Mutations in an antibody Fv designed against a PqqD family chaperone

The target was a PqqD family peptide modification chaperone from Alphaproteobacteria: MTEFFSFVSKAEKIRCRPEEAGNHLLYNPRTDLLHIVDLRGKQIFDLCDGRAIDDVVREGCALFEGTASTVAAQQVLDFLCALKRRDLVVMR

Starting Fv, numbered sequentially along each chain: VH: QVQLQESGPGLVKPSQTLSLTCTVSGYSSSGVIDWNWIRQHPGKGLEWIGYIDFDGNTYYNPSLKSRVTISRDTSKNQFSLKLSSVTAADTAVYYCARQYYRYYYWGQGTLVTVSS VL: DVVMTQSPLSLPVTLGQPASISCRSSQSLIDYFGINSLEWFQQRPGQSPRLLIYGASDRISGVPDRFSGSGSGTDFTLKISRVEAEDVGVYYCYQRLNSPFTFGQGTKLEIK

Backbone model:
């Protein structure tokens, strides 16, 4: 995925609302779908400000204290890909 | 394209240290990359040895932990495996592999025989 | 350590017939975000391993669609809908969720 894209940003007009236990709802008006993310998912989404995907992955790894770096990185990158499939972020 | 090549002695005597180097060439991203060593005994399955990550942290299979050291020299685009106190049980084809998420680049493998 | 158990270990198959390989893990392979951290590798005779399936069910680009992966948690299956001569080799499941990372024993697929 990242070898074909370099940067990631939030998609336009995504709405965010906090929920219980640090969860957040992300609403995509283009698909008319709601997506729930936990606090770490919200923190990763917030890193998607046009910066390099590798920087999002590195910073996202810090959210997984005690987890091997390769495991944390794989999880962050998979989550970014899931956000892209849901049109919640764009990659260029 | 990224290419990996293992190099080192093909024959090592028991109780000595097996030492291999993986040389990386071609285009390589600067992301979260794990530099793996994996081995395969003749006619047997694959065994993960360990890796060194992008921050230089090392992770080793406990079955080998006291005998294995993985290191890298970023100035030479190389990473290395040392396995001390070898026995015939360490005879295997040794692979190096660069892993970025699900993207794997494997070396061709090098047979190391431990024999007196 | 996560133990990965494959069945069968030897799989003779008639050309054009389906093949199915089971992999069971001693622990769930579902990661923090709900994604299965289970990979399938193929190793053709004399070659380095190559990744076929990641995330339990997603094919790597260029892998024929006759290969499919399924399962979740602890039980996973690799299927080949119609075996071809080029499919001969050893197939490994592999987990990278918990260090030490571990392979299954391998399943040798051969044409009978």
């Amino acid at each position: 995925m990242t070898e074909f894209f370099s940067f990631v940003s939030k998609a336009e007009k995504i709405r965010c609302r906090p929920e219980e236990a640090g969860n957040h709802l992300l609403y995509n008006p283009r698909t008319d779908l709601l997506h729930i993310v936990d606090l770490r998912g919200k923190q990763i989404f917030d890193l998607c400000d046009g910066r390099a995907i590798d920087d999002v992955v590195r910073e996202g790894c810090a959210l997984f204290e005690g987890t091997a770096s390769t495991v944390a990185a794989q999880q962050v990158l998979d989550f970014l890909c899931a956000l892209k499939r849901r049109d919640l972020v764009v990659m260029r | 394209q990224v290419q990996l090549q293992e190099s080192g002695p093909g024959l090592v005597k028991p109780s000595q240290t097996l030492s291999l180097t993986c040389t990386v060439s071609g285009y390589s991203s600067s992301g979260v990359i794990d530099w793996n060593w994996i081995r395969q005994h003749p006619g047997k399955g694959l065994e993960w040895i360990g890796y060194i990550d992008f921050d230089g942290n090392t992770y080793y299979n406990p079955s080998l932990k006291s005998r294995v050291t993985i290191s890298r020299d970023t100035s030479k685009n190389q990473f290395s495996l040392k396995l001390s106190s070898v026995t015939a049980a360490d005879t295997a084809v040794y692979y190096c592999a660069r892993q970025y998420y699900r993207y794997y680049y494997w070396g061709q493998g090098t047979l190391v025989t431990v024999s007196s | 350590d996560v133990v990965m158990t494959q069945s069968p270990l030897s799989l003779p198959v008639t050309l054009g017939q389906p093949a199915s390989i089971s992999c069971r893990s001693s622990q769930s392979l579902i990661d923090y975000f709900g994604i299965n951290s289970l990979e399938w590798f193929q190793q053709r005779p004399g070659q380095s391993p190559r990744l076929l399936i990641y995330g339990a069910s997603d094919r790597i680009s260029g892998v024929p669609d006759r290969f499919s992966g399924s399962g979740s948690g602890t039980d996973f299956t690799l299927k080949i809908s119609r075996v071809e001569a080029e499919d001969v080799g050893v197939y490994y499941c592999y987990q990278r969720l918990n260090s030490p990372f571990t392979f299954g024993q391998g399943t040798k697929l051969e044409i009978k």

All structures and affinity changes described here were computed, not measured.

The first variant was heavy Tyr100→His/light Arg96→Glu. Tyr100 lay against target Thr2 and Glu3 and hydrogen-bonded to Asp54, while Arg96 bonded to target Thr70 and Gln74. Predicted affinity was essentially unchanged, and the starting design remained the baseline. His100 bonded to target Glu3 and Asp54, but Glu96 made only glancing contact. Heavy Arg102 gained a salt bridge as heavy Arg98 lost one, so gains and losses may have cancelled.

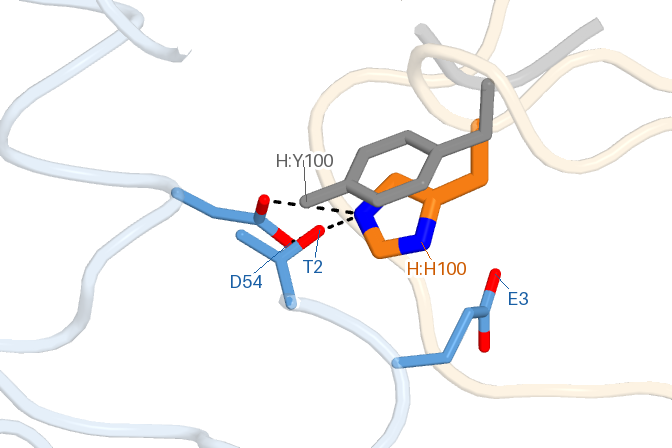
Heavy Tyr100→His near target Thr2, Glu3 and Asp54, with the old side chain gray, the new one orange and target residues blue. Here and below, any dashes link polar atoms that lie close in one sampled model; the text counts only contacts that most of the models share.

In heavy Gly31→Ser/heavy Val32→Leu/light Phe101→Ile, the glycine had grazed target Asp54 and Arg58, the valine had touched Val57, and the phenylalanine had covered Thr70 and Val71. Predicted affinity rose sharply, making this the baseline. Ser31 hydrogen-bonded to target Asp54 and Arg58, and Leu32 spanned both as well as Val57. Ile101 made no steady contact. The added hydroxyl and longer aliphatic side chain probably suited this partly charged helix, although neither was tested alone.

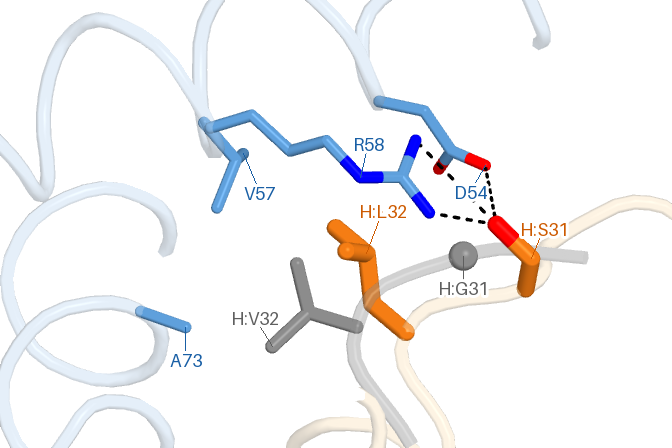
Heavy Gly31→Ser/Val32→Leu beside target Asp54, Val57 and Arg58.

Heavy Asp34→Gly/Asn57→Arg/Tyr101→Leu replaced a hydrogen-bond partner of target Thr70, a marginal neighbor of Ser69, and a ring that bonded to Asp78 and rested on Gln74, Leu77 and Cys81. A large fall in predicted affinity followed. Gly34 lost contact, Arg57 stayed marginal, and Leu101 retained only target Leu77. Losing both polar anchors and the broad ring was the likely cost.

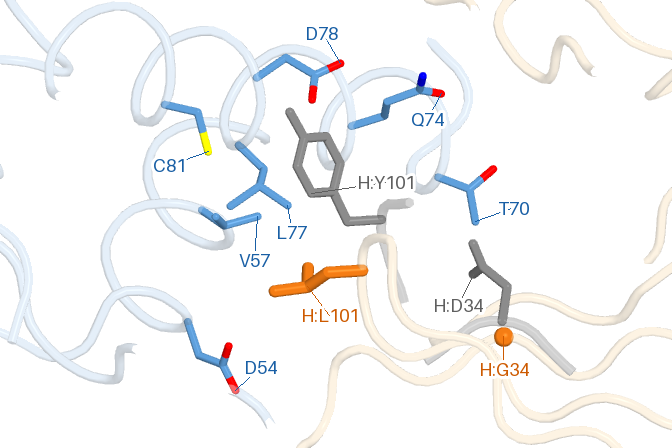
Heavy Tyr101→Leu/Asp34→Gly with target Thr70, Gln74, Leu77, Asp78 and Cys81.

Heavy Tyr100→Val/light Phe33→Leu exchanged two aromatics. The tyrosine contacted target Thr2, Glu3 and Leu77, and the phenylalanine sat among target Ile44, Phe64, Gln75 and Phe79. Predicted affinity fell steeply, and the complex could not be modelled reliably. The smaller side chains may have left these surfaces underfilled.

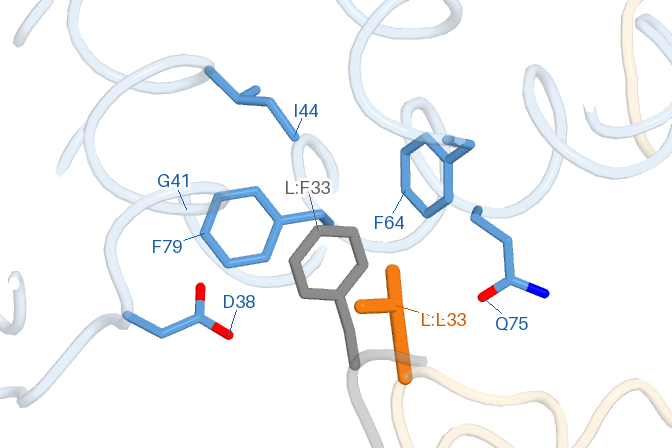
Light Phe33→Leu among target Ile44, Phe64, Gln75 and Phe79.

Next came heavy Leu32→Val/Tyr103→Phe. Leu32 covered target Asp54, Val57 and Arg58, while Tyr103 lay on Glu3 and hydrogen-bonded to the Met1 backbone. This pair lowered predicted affinity greatly. Neither replacement held a steady contact, and heavy Phe54 and Asp55 lost interactions with target Ala73 and Ser69. Shortening one side chain while removing the other's hydroxyl may have loosened the heavy chain's hold.

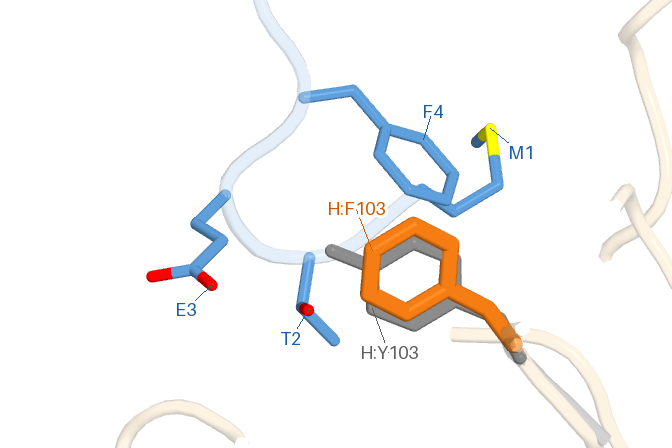
Heavy Tyr103→Phe near target Met1 and Glu3.

Heavy Leu32→Val/heavy Tyr103→Asn/light Ile35→Phe revisited both positions and also replaced an isoleucine touching target Asp78. Predicted affinity held about level, and the baseline was kept. Val32 reached target Val57, Asn103 lay on Glu3, and Phe35 extended across Asp78, Phe79 and Ala82. Valine at heavy 32 was thus tolerable in this setting, perhaps because the new ring compensated or because position 103 stayed polar.

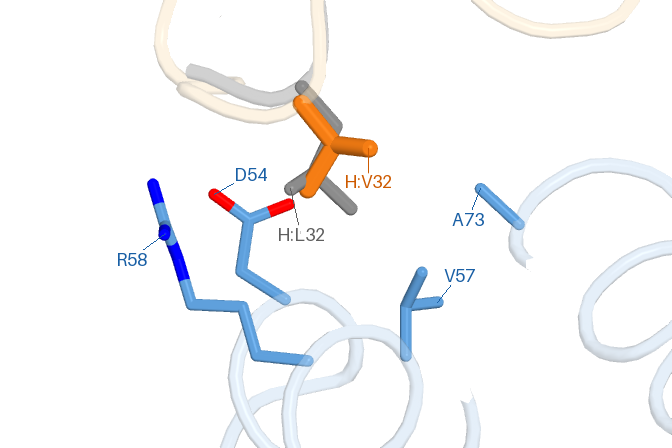
Heavy Leu32→Val beside target Asp54, Val57 and Arg58.

Heavy Tyr101→Trp/light Asp31→Gly altered the ring bonded to target Asp78 and an aspartate that touched Gln75 close to that same acidic residue. Predicted affinity rose, and the variant became the baseline. Trp101 preserved the hydrogen bond and contacted target Thr2, Leu77 and Cys81. Gly31 hardly met the target, but neighboring light Tyr32 and Phe33 gained packing. Relief of charge repulsion and a larger ring still able to donate a hydrogen bond could both have contributed.

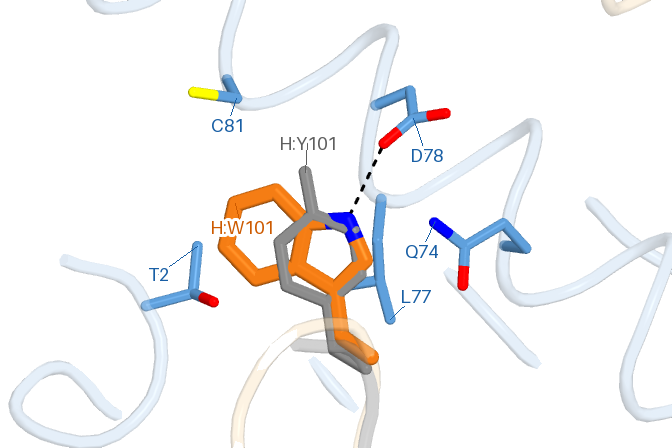
Heavy Tyr101→Trp with target Thr2, Leu77, Asp78 and Cys81.

In heavy Arg102→Ala/Tyr103→Val, the arginine had been near the like-charged target Arg85, and the tyrosine had engaged Met1 and Glu3. Predicted affinity fell. Both small replacements only brushed the target, and the Fv shifted, breaking the bonds from heavy Ser31 to target Arg58 and heavy Asp34 to target Thr70. Any relief of repulsion was apparently outweighed by this rearrangement.

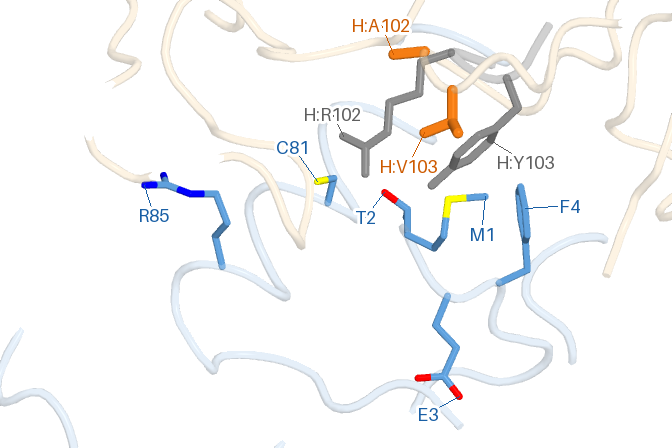
Heavy Arg102→Ala/Tyr103→Val near target Met1, Thr2, Glu3 and Arg85.

Heavy Asn57→Asp/light Leu97→Tyr/light Asn98→Thr involved peripheral residues, of which only Leu97 even grazed the target, at Val71 and Gln75. The result was lower predicted affinity. The replacements were just as peripheral, and the contacts did not explain the decline.

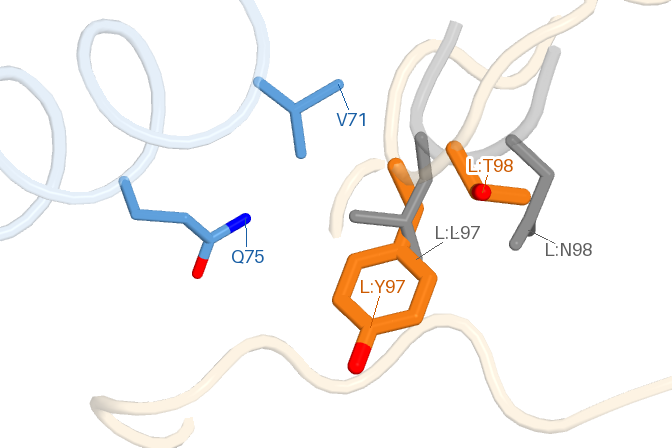
Light Leu97→Tyr/Asn98→Thr near target Val71 and Gln75.

Heavy Phe54→Leu/Arg102→Leu removed a ring resting on target Ser69 and Ala73, together with the positive charge near target Arg85. Predicted affinity dropped far below the baseline, and no dependable binding mode emerged. Leucine may have been a poor substitute for a flat ring against these small residues, though the loss of arginine could also have mattered.

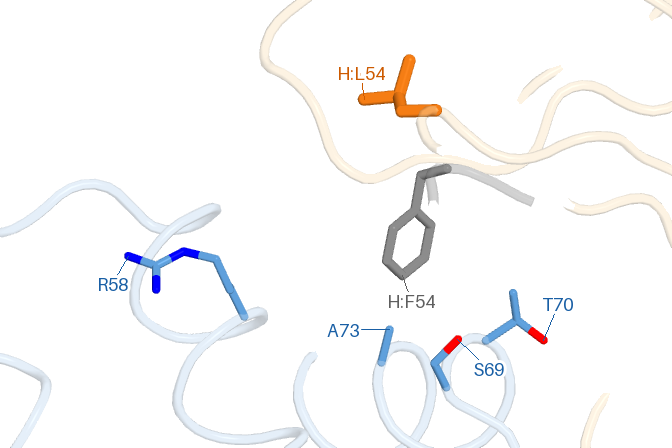
Heavy Phe54→Leu beside target Ser69 and Ala73.

Heavy Asp53→Glu/light Gly31→Pro changed residues in faint contact with target Ser69 and Gln75, respectively. Predicted affinity fell markedly, leaving the placement of the Fv uncertain. Such faint contacts could not account for this, but proline restricts the backbone and may have distorted the loop carrying light Tyr32 and Phe33.

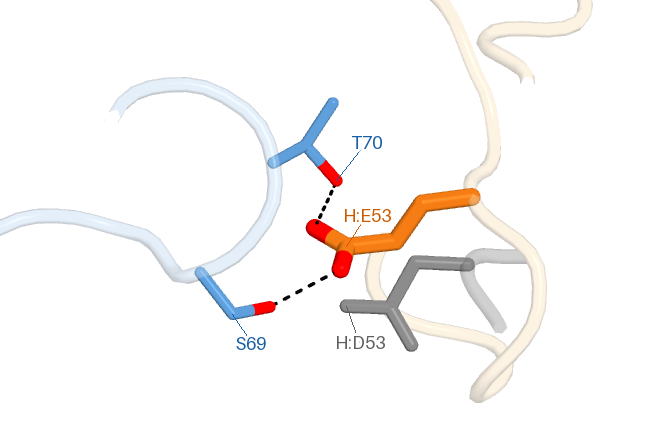
Heavy Asp53→Glu near target Ser69 and Thr70.

Heavy Phe54→Lys/Arg102→Trp again replaced the ring on target Ser69 and Ala73 and the arginine near Arg85. Predicted affinity declined. Lys54 found no steady partner, whereas Trp102 packed against target Cys81, Lys84 and Met91. The Fv moved, and heavy Ser30 and Ser31 lost hydrogen bonds to target Asp54 and Arg58, suggesting that the new packing came at the expense of established anchors.

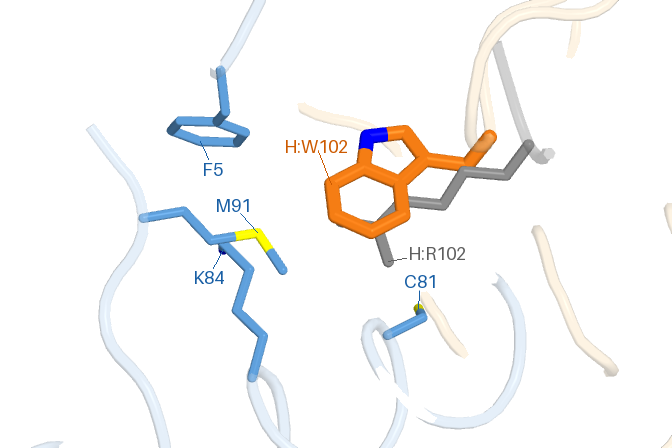
Heavy Arg102→Trp near target Cys81, Lys84 and Met91, with the old binder overlaid on the new pose.

Heavy Phe54→Leu/light Asp58→Leu took away the same ring along with a salt bridge to target Arg85. The fall in predicted affinity was large, with no trustworthy model of the complex. Leucine could not replace the charge pairing. Every variant lacking heavy Phe54 had also fared worse, which implicated that ring without isolating it.

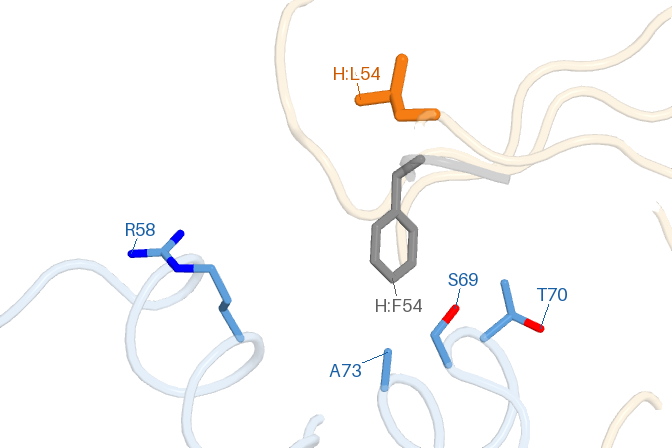
Heavy Phe54→Leu with target Arg58, Ser69, Thr70 and Ala73.

Heavy Tyr100→Arg/Tyr103→Lys put positive charges in place of rings that flanked target Glu3 and also engaged Leu77 and Met1, respectively. Predicted affinity went down. Arg100 formed a salt bridge with target Asp54, but Lys103 scarcely reached Glu3. Charge pairing at this acidic patch seemingly did not repay the lost packing and backbone hydrogen bond.

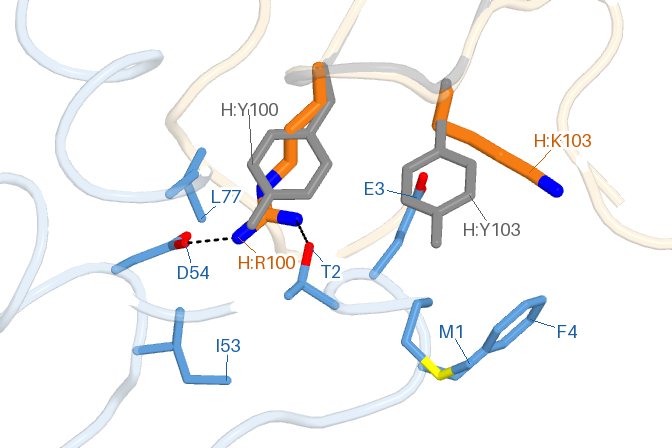
Heavy Tyr100→Arg/Tyr103→Lys near target Met1, Glu3, Asp54 and Leu77.

Light Ile35→Thr/Arg96→Ser changed the isoleucine on target Asp78 and the arginine bonded to target Thr70. Predicted affinity rose, and both mutations entered the baseline. Thr35 still touched target Asp78, and Ser96 hydrogen-bonded to Gln74. Heavy Trp101 gained a backbone hydrogen bond with target Gln74, and heavy Arg102 paired with target Asp78, no longer lying close to Arg85. The smaller polar residues may have let this heavy-chain loop settle more favorably.

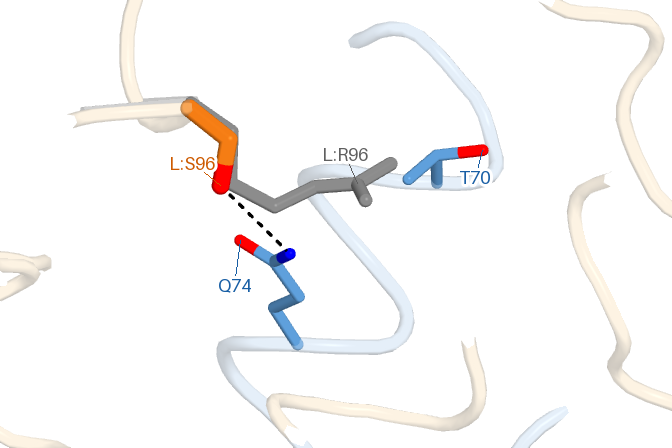
Light Arg96→Ser beside target Thr70 and Gln74.

This variant was the best overall, with a confidently modelled interface and predicted affinity far above the start. It carried heavy Gly31→Ser/Val32→Leu/Tyr101→Trp and light Asp31→Gly/Ile35→Thr/Arg96→Ser/Phe101→Ile.

Final sequence: VH: QVQLQESGPGLVKPSQTLSLTCTVSGYSSSSLIDWNWIRQHPGKGLEWIGYIDFDGNTYYNPSLKSRVTISRDTSKNQFSLKLSSVTAADTAVYYCARQYWRYYYWGQGTLVTVSS VL: DVVMTQSPLSLPVTLGQPASISCRSSQSLIGYFGTNSLEWFQQRPGQSPRLLIYGASDRISGVPDRFSGSGSGTDFTLKISRVEAEDVGVYYCYQSLNSPITFGQGTKLEIK

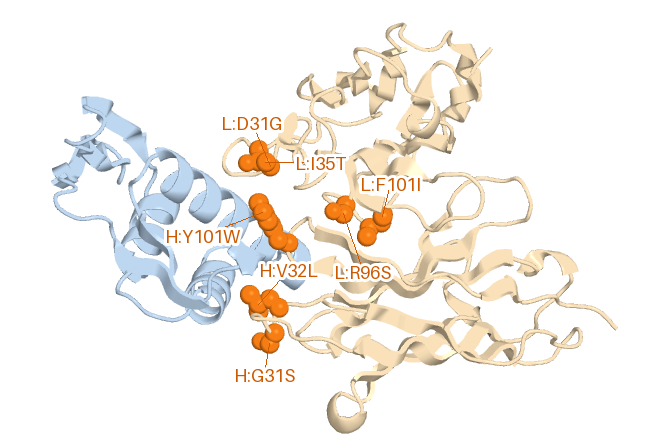
The final complex, with the target pale blue, the binder pale orange and the mutated side chains as orange spheres.

Although mutations were only tested in combination, the predictions favored a consistent pattern. On the target helix bearing Asp54, Val57 and Arg58, they favored serine at heavy 31 and leucine at heavy 32. Aromatics were preferred at light 33 against target Ile44, Phe64 and Phe79, at heavy 54 over target Ser69 and Ala73, and at heavy 100 and 103 around target Glu3. Heavy 101 suited a large ring able to cover target Leu77 and Cys81 while bonding to Asp78. The best design also used small polar residues at light 35 and 96, aspartates at heavy 34 and light 58 for target Thr70 and Arg85, and arginines at heavy 98 and 102 for target Glu3 and Asp78. The predictions generally disfavored trading the interface rings for aliphatic or charged side chains, placing aspartate or proline at light 31, and gaining contacts at the cost of the heavy chain's hydrogen bonds to target Asp54 and Arg58.